# Side-chain replacements in a minibinder against an SH3b domain-containing protein

The target is an SH3b domain-containing protein from Chryseobacterium soli.

Target sequence: MKNKFISTILALFSGFTFGQFAVIADKDGYTNVRENGKKDSKIISKLQNGQLIYCFEAPESNWTSIDYKDTKLNGYIYKDRYVFITDFSKIPLLLKNQNSARFGKGNIKISITQKTFDETKHRLTYISENILKSIDGKKYWGNDGGMPKTEYQSIEIKIDGKSIVLPASALQNLYEPNLDYSGVNYDVKTSSLYIQSSNGDGAGGYEVIWKIENGVYKERFITYGF

Starting binder sequence: DDELERILEWIEDFGEFLEEWYRANPEFRDIAREYQRLKEEFFSERERMSREEIFRRLRELRRIKIEFHRRRREEDEEED

Predicted structure:
Amino acid sequence: MKNKFISTILALFSGFTFGQFAVIADKDGYTNVRENGKKDSKIISKLQNGQLIYCFEAPESNWTSIDYKDTKLNGYIYKDRYVFITDFSKIPLLLKNQNSARFGKGNIKISITQKTFDETKHRLTYISENILKSIDGKKYWGNDGGMPKTEYQSIEIKIDGKSIVLPASALQNLYEPNLDYSGVNYDVKTSSLYIQSSNGDGAGGYEVIWKIENGVYKERFITYGF
Amino acid sequence: DDELERILEWIEDFGEFLEEWYRANPEFRDIAREYQRLKEEFFSERERMSREEIFRRLRELRRIKIEFHRRRREEDEEED
Repeated sequence: MKNKFISTILALFSGFTFGQFAVIADKDGYTNVRENGKKDSKIISKLQNGQLIYCFEAPESNWTSIDYKDTKLNGYIYKDRYVFITDFSKIPLLLKNQNSARFGKGNIKISITQKTFDETKHRLTYISENILKSIDGKKYWGNDGGMPKTEYQSIEIKIDGKSIVLPASALQNLYEPNLDYSGVNYDVKTSSLYIQSSNGDGAGGYEVIWKIENGVYKERFITYGF
Repeated sequence: DDELERILEWIEDFGEFLEEWYRANPEFRDIAREYQRLKEEFFSERERMSREEIFRRLRELRRIKIEFHRRRREEDEEED
């Protein structure tokens, strides 16, 4: 009896996922975004196959609430017009230490490295005595108004022996990486590599994903996971 | 399991951050008050909520967080 009761409670919260990254995948090559989660709602945008979105779980609806365009926009798309990134082939974690995580499978190798934040190398603007307004003239991600402790140093990608170089902008303004919550997936059909991470803590929490397609860096998408 | 615990901590932490923020920026008081209200309702009622209701309440809290950052950023044209 008591074990049955405990199992019932665990089942209610088991596998809890607030939202997930996905890509548009529709047989027509695109899908409409609606203002509200119903068929006759106003079409407010159109998303092409391969575009990144952040999807929220909606157990009893055929319409999925999404964020798109780097979280600037939201709307609804019909269920099954997308594929979750985690449904693509996983590139497993091989080795992790305090400041680095290495992923690899076959011809694909990824190394993610973080470093201590050095405030002397950044321009800081404050809104109040202890609350940062911006770092380097940009919105910061990861710290909750306080001084960051860590930032990305590098993400090194090698596919078929060829190194793929990310621009500095791919890593800028991202603080408090969580190497324990980083993951890598690969879609063979489009030769697309996805690197994602759930970063930060508390008020600074954020989700980030990088897309590399056919050996070319395409974009970074950042959103608020919760 | 771990994700839910992190989210619960983030809800409380963002509430504290908003309190500090609006003391320096009074125009954010309405956002801070609405967030605090929804947070208090969520924690007082969550043990009686279905899984679907929990997701809906979390999305409501998150939308206020997004609105805060959108108002804070006011990019795309002017800053003043």

All structures and binding effects are computed rather than measured, and may be mistaken.

## 1. Arg51Lys, Leu58Phe and Leu61Phe

The starting design, the initial reference, receives three replacements in helix 3. Its Arg51 forms a salt bridge with target Glu57 and hydrogen-bonds to the target's Leu12 backbone, while Leu58 rests on target Phe16 and Phe18, and Leu61 on target Phe226.

The predicted change in binding is negligible, and the reference stays. The binder shifts and none of the new side chains holds a steady contact. Gains elsewhere, including a salt bridge from binder Lys65 to target Asp144, may compensate.

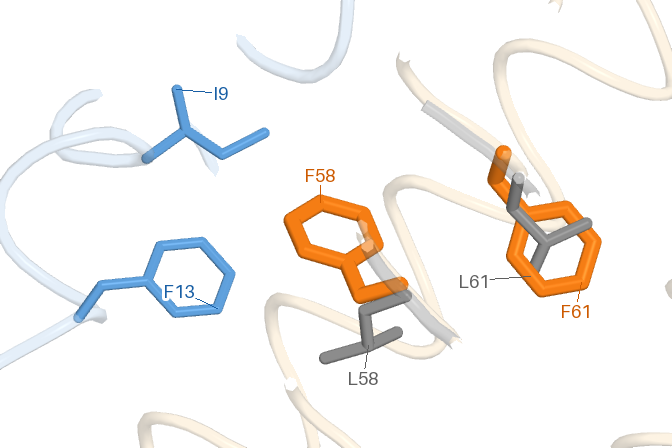
Leu58Phe and Leu61Phe near target Ile9 and Phe13, with the old binder superposed on the new pose (old side chains gray, new orange, target residues blue). Only one of the repeated predictions is pictured each time, with dashes for its possible hydrogen bonds; the description keeps to bonds found in a majority of the models.

## 2. Arg59Leu

Binder Arg59, in helix 3, lies against target Phe18 and Phe56 and hydrogen-bonds to the backbone of target Glu57.

The Arg59Leu variant is expected to leave the binder far better able to bind, and becomes the reference. Leucine keeps the aromatic contacts without the hydrogen bond. Binder Phe55 gains packing against target Phe56 and Ala58, although binder Arg51 loses its salt bridge. A compact nonpolar side chain probably suits these rings better than arginine, whose charge is costly to withdraw from water.

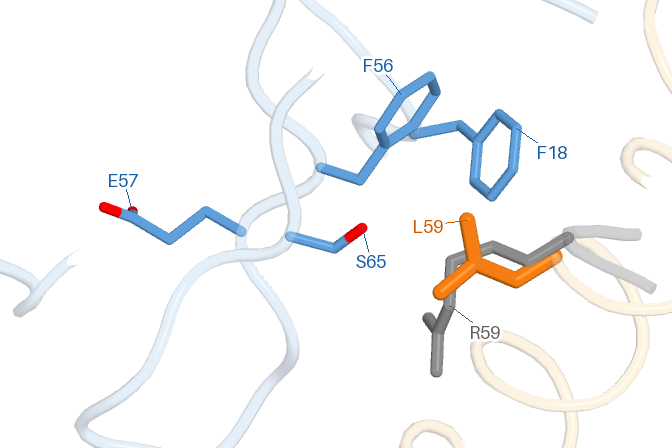
Arg59Leu with target Phe18, Phe56, Glu57 and Ser65.

## 3. Glu79Lys

This candidate reverses the charge of Glu79, which grazes target Lys133 from the end of helix 3.

It shows unchanged predicted binding and is not retained. Lys79 sits near the like charge of target Lys133, but flexible side chains at a helix end can probably accommodate the repulsion.

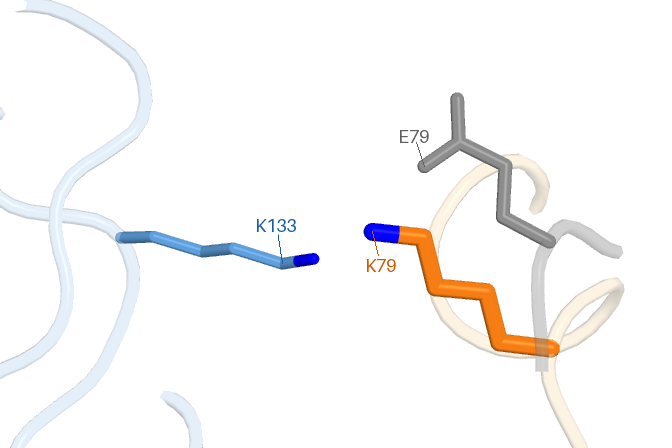
Glu79Lys beside target Lys133, with the old binder superposed on the new pose.

## 4. Asp1Ser

Asp1, at the binder's amino terminus, has no stable contact with the target.

Our calculations indicate that Asp1Ser is neutral toward complex formation, so the reference stands. Serine hydrogen-bonds to the backbone of target Phe16, while binder His69 loses its bond to target Tyr224. These changes may offset each other, or both may matter little.

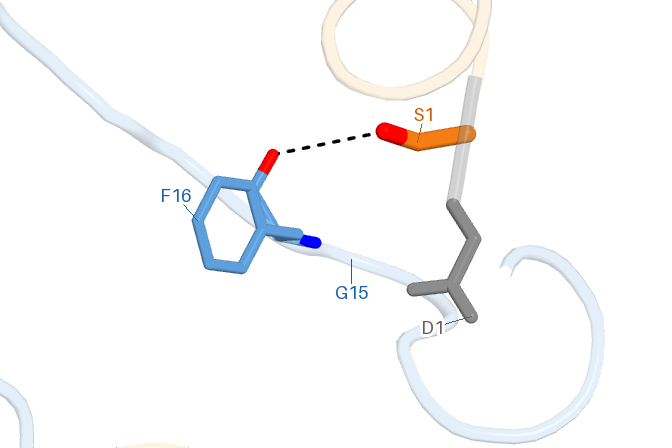
Asp1Ser with target Gly15 and Phe16.

## 5. Leu4Met, Arg6Ala and Phe14Tyr

In binder helix 1, Leu4 touches target Phe16 and Phe14 touches target Ala203. Between them, Arg6 leans on target Tyr181 and hydrogen-bonds to target Ser198.

The predicted effect of the three replacements is a decrease in binding, and they are discarded. Met4 meets target Phe13 instead, Ala6 only brushes target Ile9, and Tyr14 stays on target Ala203. Binder Ile7 also loses target Phe226, and binder Trp10 its packing against target Asp201 and Gly205. Poorer seating of the helix may explain the decline, though no single replacement can be blamed.

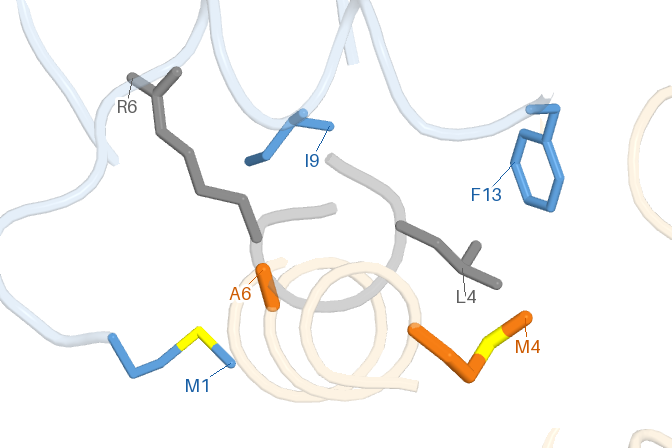
Arg6Ala and Leu4Met near target Met1, Ile9 and Phe13, with the old binder superposed on the new pose.

## 6. Asp2Glu

Binder Asp2 lies in the loop before helix 1, without a steady partner on the target.

The Asp2Glu variant is expected to be just as able to bind, and is not carried forward. The longer side chain only skims target Tyr181, so the interface probably experiences little difference.

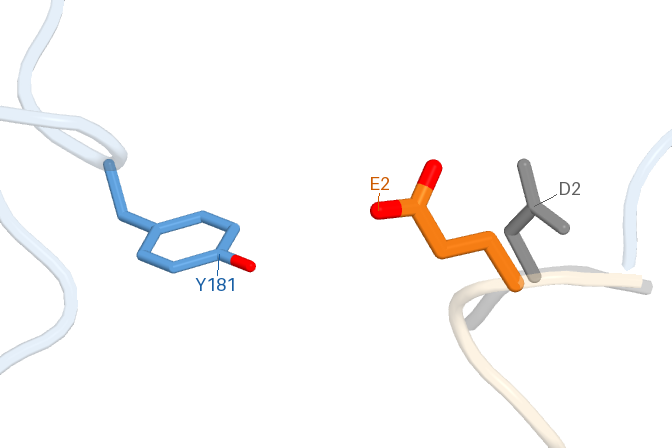
Asp2Glu with target Tyr181.

## 7. Leu58Phe

Leu58, which contacts target Phe16 and Phe18 from helix 3, is now replaced alone.

The variant shows unchanged binding in the model, and leucine stays. The ring reaches target Phe18, Phe56 and Phe226 but leaves Phe16, and binder Ile7 loses target Phe226. The extra bulk appears to redistribute packing without improving it.

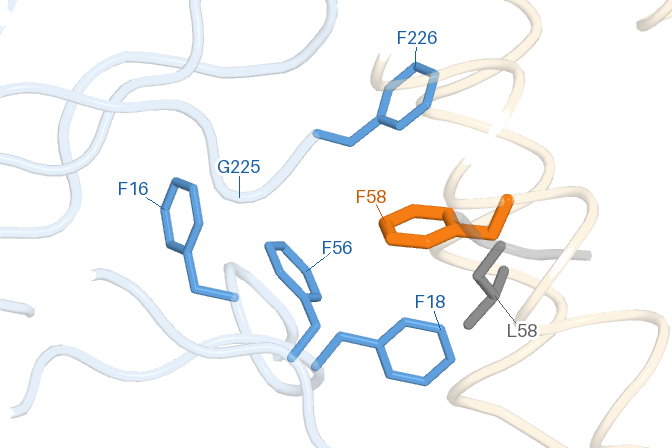
Leu58Phe among target Phe16, Phe18, Phe56 and Phe226.

## 8. Arg6Trp

This helix 1 replacement removes the arginine that lies against target Tyr181 and hydrogen-bonds to target Ser198.

Our calculations indicate that Arg6Trp neither favors nor disfavors complex formation, and the reference is kept. Tryptophan preserves only the tyrosine contact, suggesting that the hydrogen bond is dispensable when a large side chain remains.

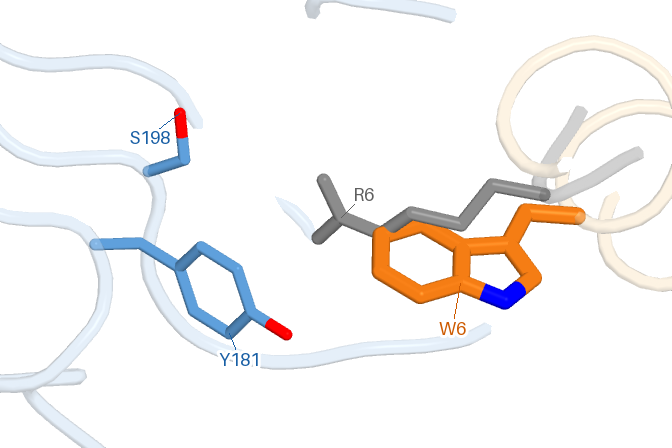
Arg6Trp with target Tyr181 and Ser198.

## 9. Ile66Val, Asp76Phe and Asp80His

In helix 3, Ile66 rests on target Tyr224 and Asp76 scarcely reaches target Lys133. The binder's terminal Asp80 has no steady contact.

The predicted change for this candidate is an increase in binding, making it the reference. Val66 meets target Thr71, Phe76 lies on target Ser134, and His80 remains free. Binder Trp10 gains a hydrogen bond to target Asp201 and binder Arg63 a salt bridge to target Asp67, while binder Arg6 loses its contacts. Either the new packing or these indirect changes could account for the gain, which cannot be assigned to one replacement.

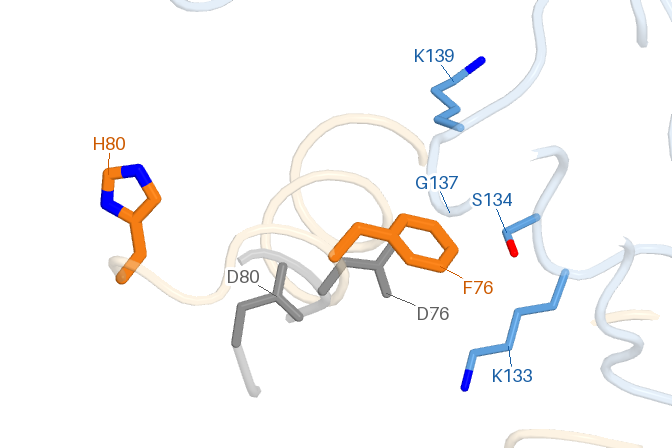
Asp76Phe and Asp80His near target Lys133, Ser134 and Lys139, with the old binder superposed on the new pose.

## 10. Phe76Met

The newly introduced Phe76, resting on target Ser134, becomes methionine.

This variant is expected to leave the binder better able to bind, and is adopted as the reference. Met76 touches target Lys133 and Lys139 as well as Ser134, and binder Arg73 now lies against target Lys139. Flexible methionine plausibly follows the hydrocarbon stems of the lysines more closely than a rigid ring can.

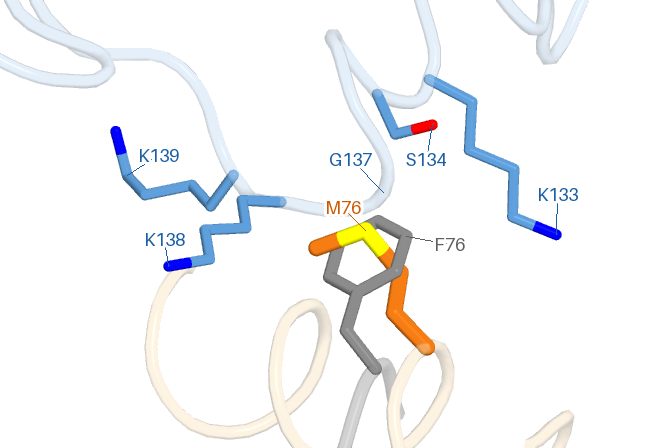
Phe76Met with target Lys133, Ser134, Lys138 and Lys139.

## 11. Asp1Ser, Asp13Ala and Arg62Leu

The binder's Asp1 grazes target Phe13, and its Asp13, in helix 1, touches target Gly202. Arg62, in helix 3, lies against target Phe18, Phe56 and Phe226, forms a salt bridge with target Asp67, and hydrogen-bonds to target Thr223 and the Tyr224 backbone.

The candidate shows far poorer predicted binding and is rejected. It cannot be placed reliably on the target, so its contacts are unknown. Loss of the arginine's polar network is the likeliest cause, although that replacement is not isolated.

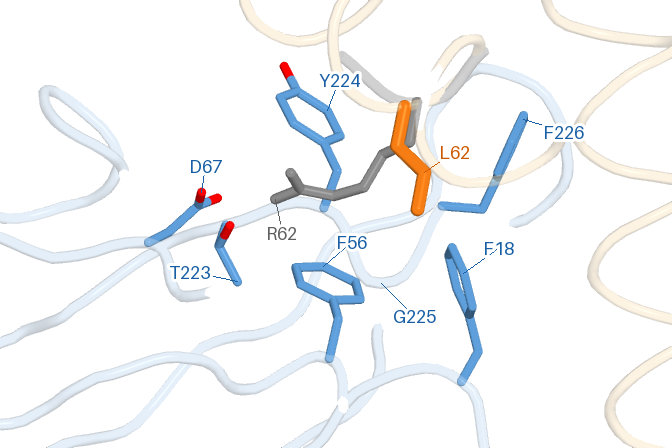
Arg62Leu, superposed on the earlier design's pose, with target Phe18, Phe56, Asp67, Thr223, Tyr224 and Phe226.

## 12. Arg51Glu

In the current reference, Arg51 of helix 3 makes only glancing contact with target Gly15, Phe16 and Pro59.

Our calculations indicate that Arg51Glu is neutral toward complex formation, and arginine remains. Glutamate settles against target Pro59. The charge reversal probably costs little because the original salt bridge is already absent.

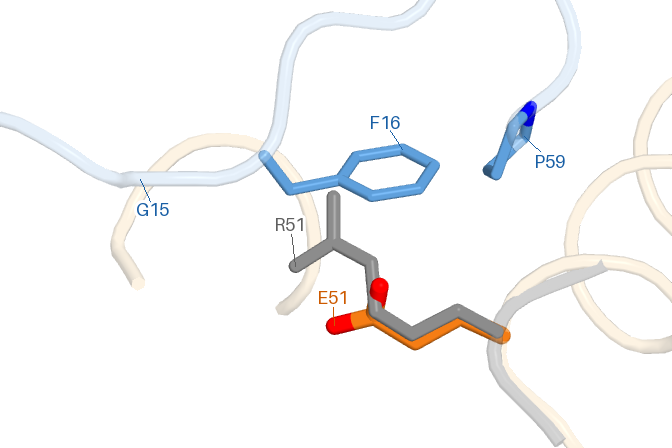
Arg51Glu with target Gly15, Phe16 and Pro59.

## 13. Asp1Ser

Asp1Ser recurs alone, now replacing a terminal aspartate that lightly touches target Phe13.

The predicted change in binding is essentially none, and the reference holds. Serine brushes target Leu10, Phe13, Gly15 and Phe16, while binder Arg63 loses its salt bridge without evident cost. This replacement alone is therefore unlikely to explain candidate 11.

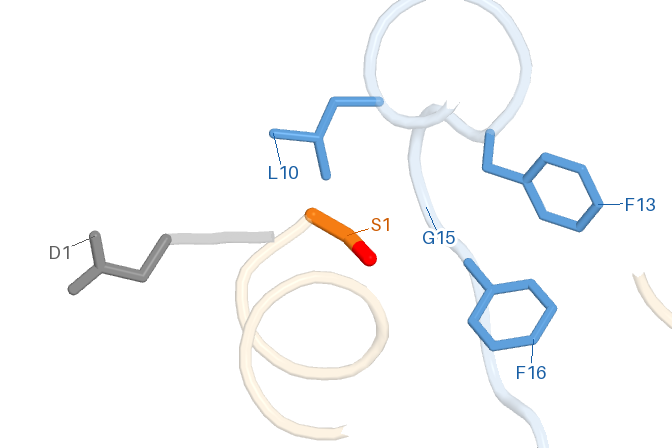
Asp1Ser near target Leu10, Phe13, Gly15 and Phe16, with the old binder superposed on the new pose.

## 14. Asp1Ser, Ala24Glu and Arg62Leu

Ala24, in helix 1, touches target Ile127. It is replaced together with the binder's peripheral Asp1 and its Arg62, which links target Asp67, Thr223 and the nearby aromatic rings.

This variant is expected to leave the binder far less able to bind, and is discarded. No dependable bound arrangement emerges. Since Asp1Ser alone is neutral, the Arg62Leu shared with candidate 11 is the probable cause, though a charge beside the target's nonpolar Ile127 may contribute.

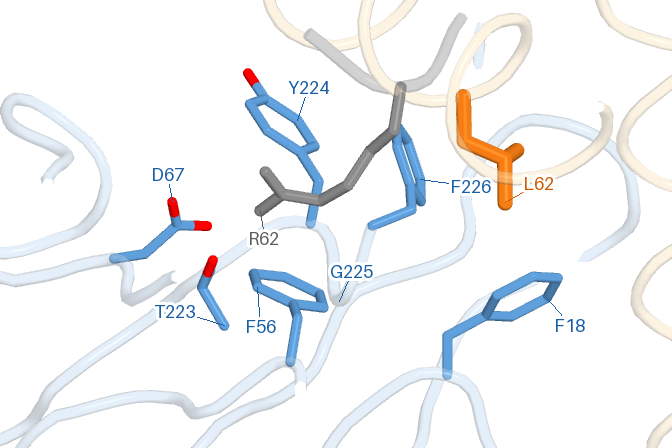
Arg62Leu with target Phe18, Phe56, Asp67, Thr223, Tyr224 and Phe226.

## 15. Glu5Ala

Binder Glu5 sits in helix 1 and has no persistent target contact.

The Glu5Ala variant shows unchanged computed binding and is not retained. Alanine makes no steady contact either, consistent with a position outside the interface.

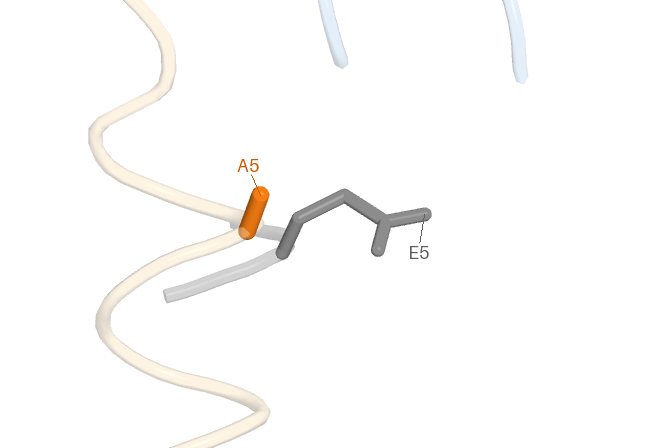
Glu5Ala, with no target residue close enough to be drawn.

## The resulting design and the target's preferences

The best design is candidate 10, which differs from the start by Arg59Leu, Ile66Val, Asp76Met and Asp80His. It is predicted to bind far better than the starting design, and its interface is modelled with confidence.

Final binder sequence: DDELERILEWIEDFGEFLEEWYRANPEFRDIAREYQRLKEEFFSERERMSREEIFRRLLELRRIKVEFHRRRREEMEEEH

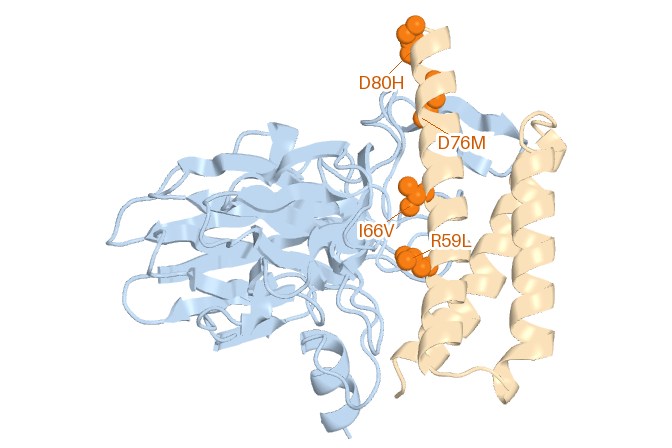
The final complex, with the target pale blue, the binder pale orange and side chains that differ from the start as orange spheres.

The predictions favor a binder that covers target Phe16, Phe18, Phe56 and Phe226 with nonpolar side chains. Helix 3 supplies Phe55, Leu58, Leu59 and Leu61, and helix 1 adds Leu4, Ile7 and Ile11. Binder Trp10, Phe14 and Phe17 extend this surface over the target loop from Asp201 to Ala203. Farther along helix 3, methionine is preferred to phenylalanine at position 76, beside target Lys133 and Lys139.

Binder positions 59 and 62 face some of the same rings yet appear to need different chemistry. Leucine is strongly favored over arginine at 59, whereas 62 seems to need arginine, whose charged tip finds partners in target Asp67, Thr223 and the Tyr224 backbone. The predictions argue against combinations that remove this arginine or loosen the packing of helix 1. They offer no clear reward for extra bulk at binder position 58, or for the replacements examined at peripheral positions 1, 2, 5, 51 and 79.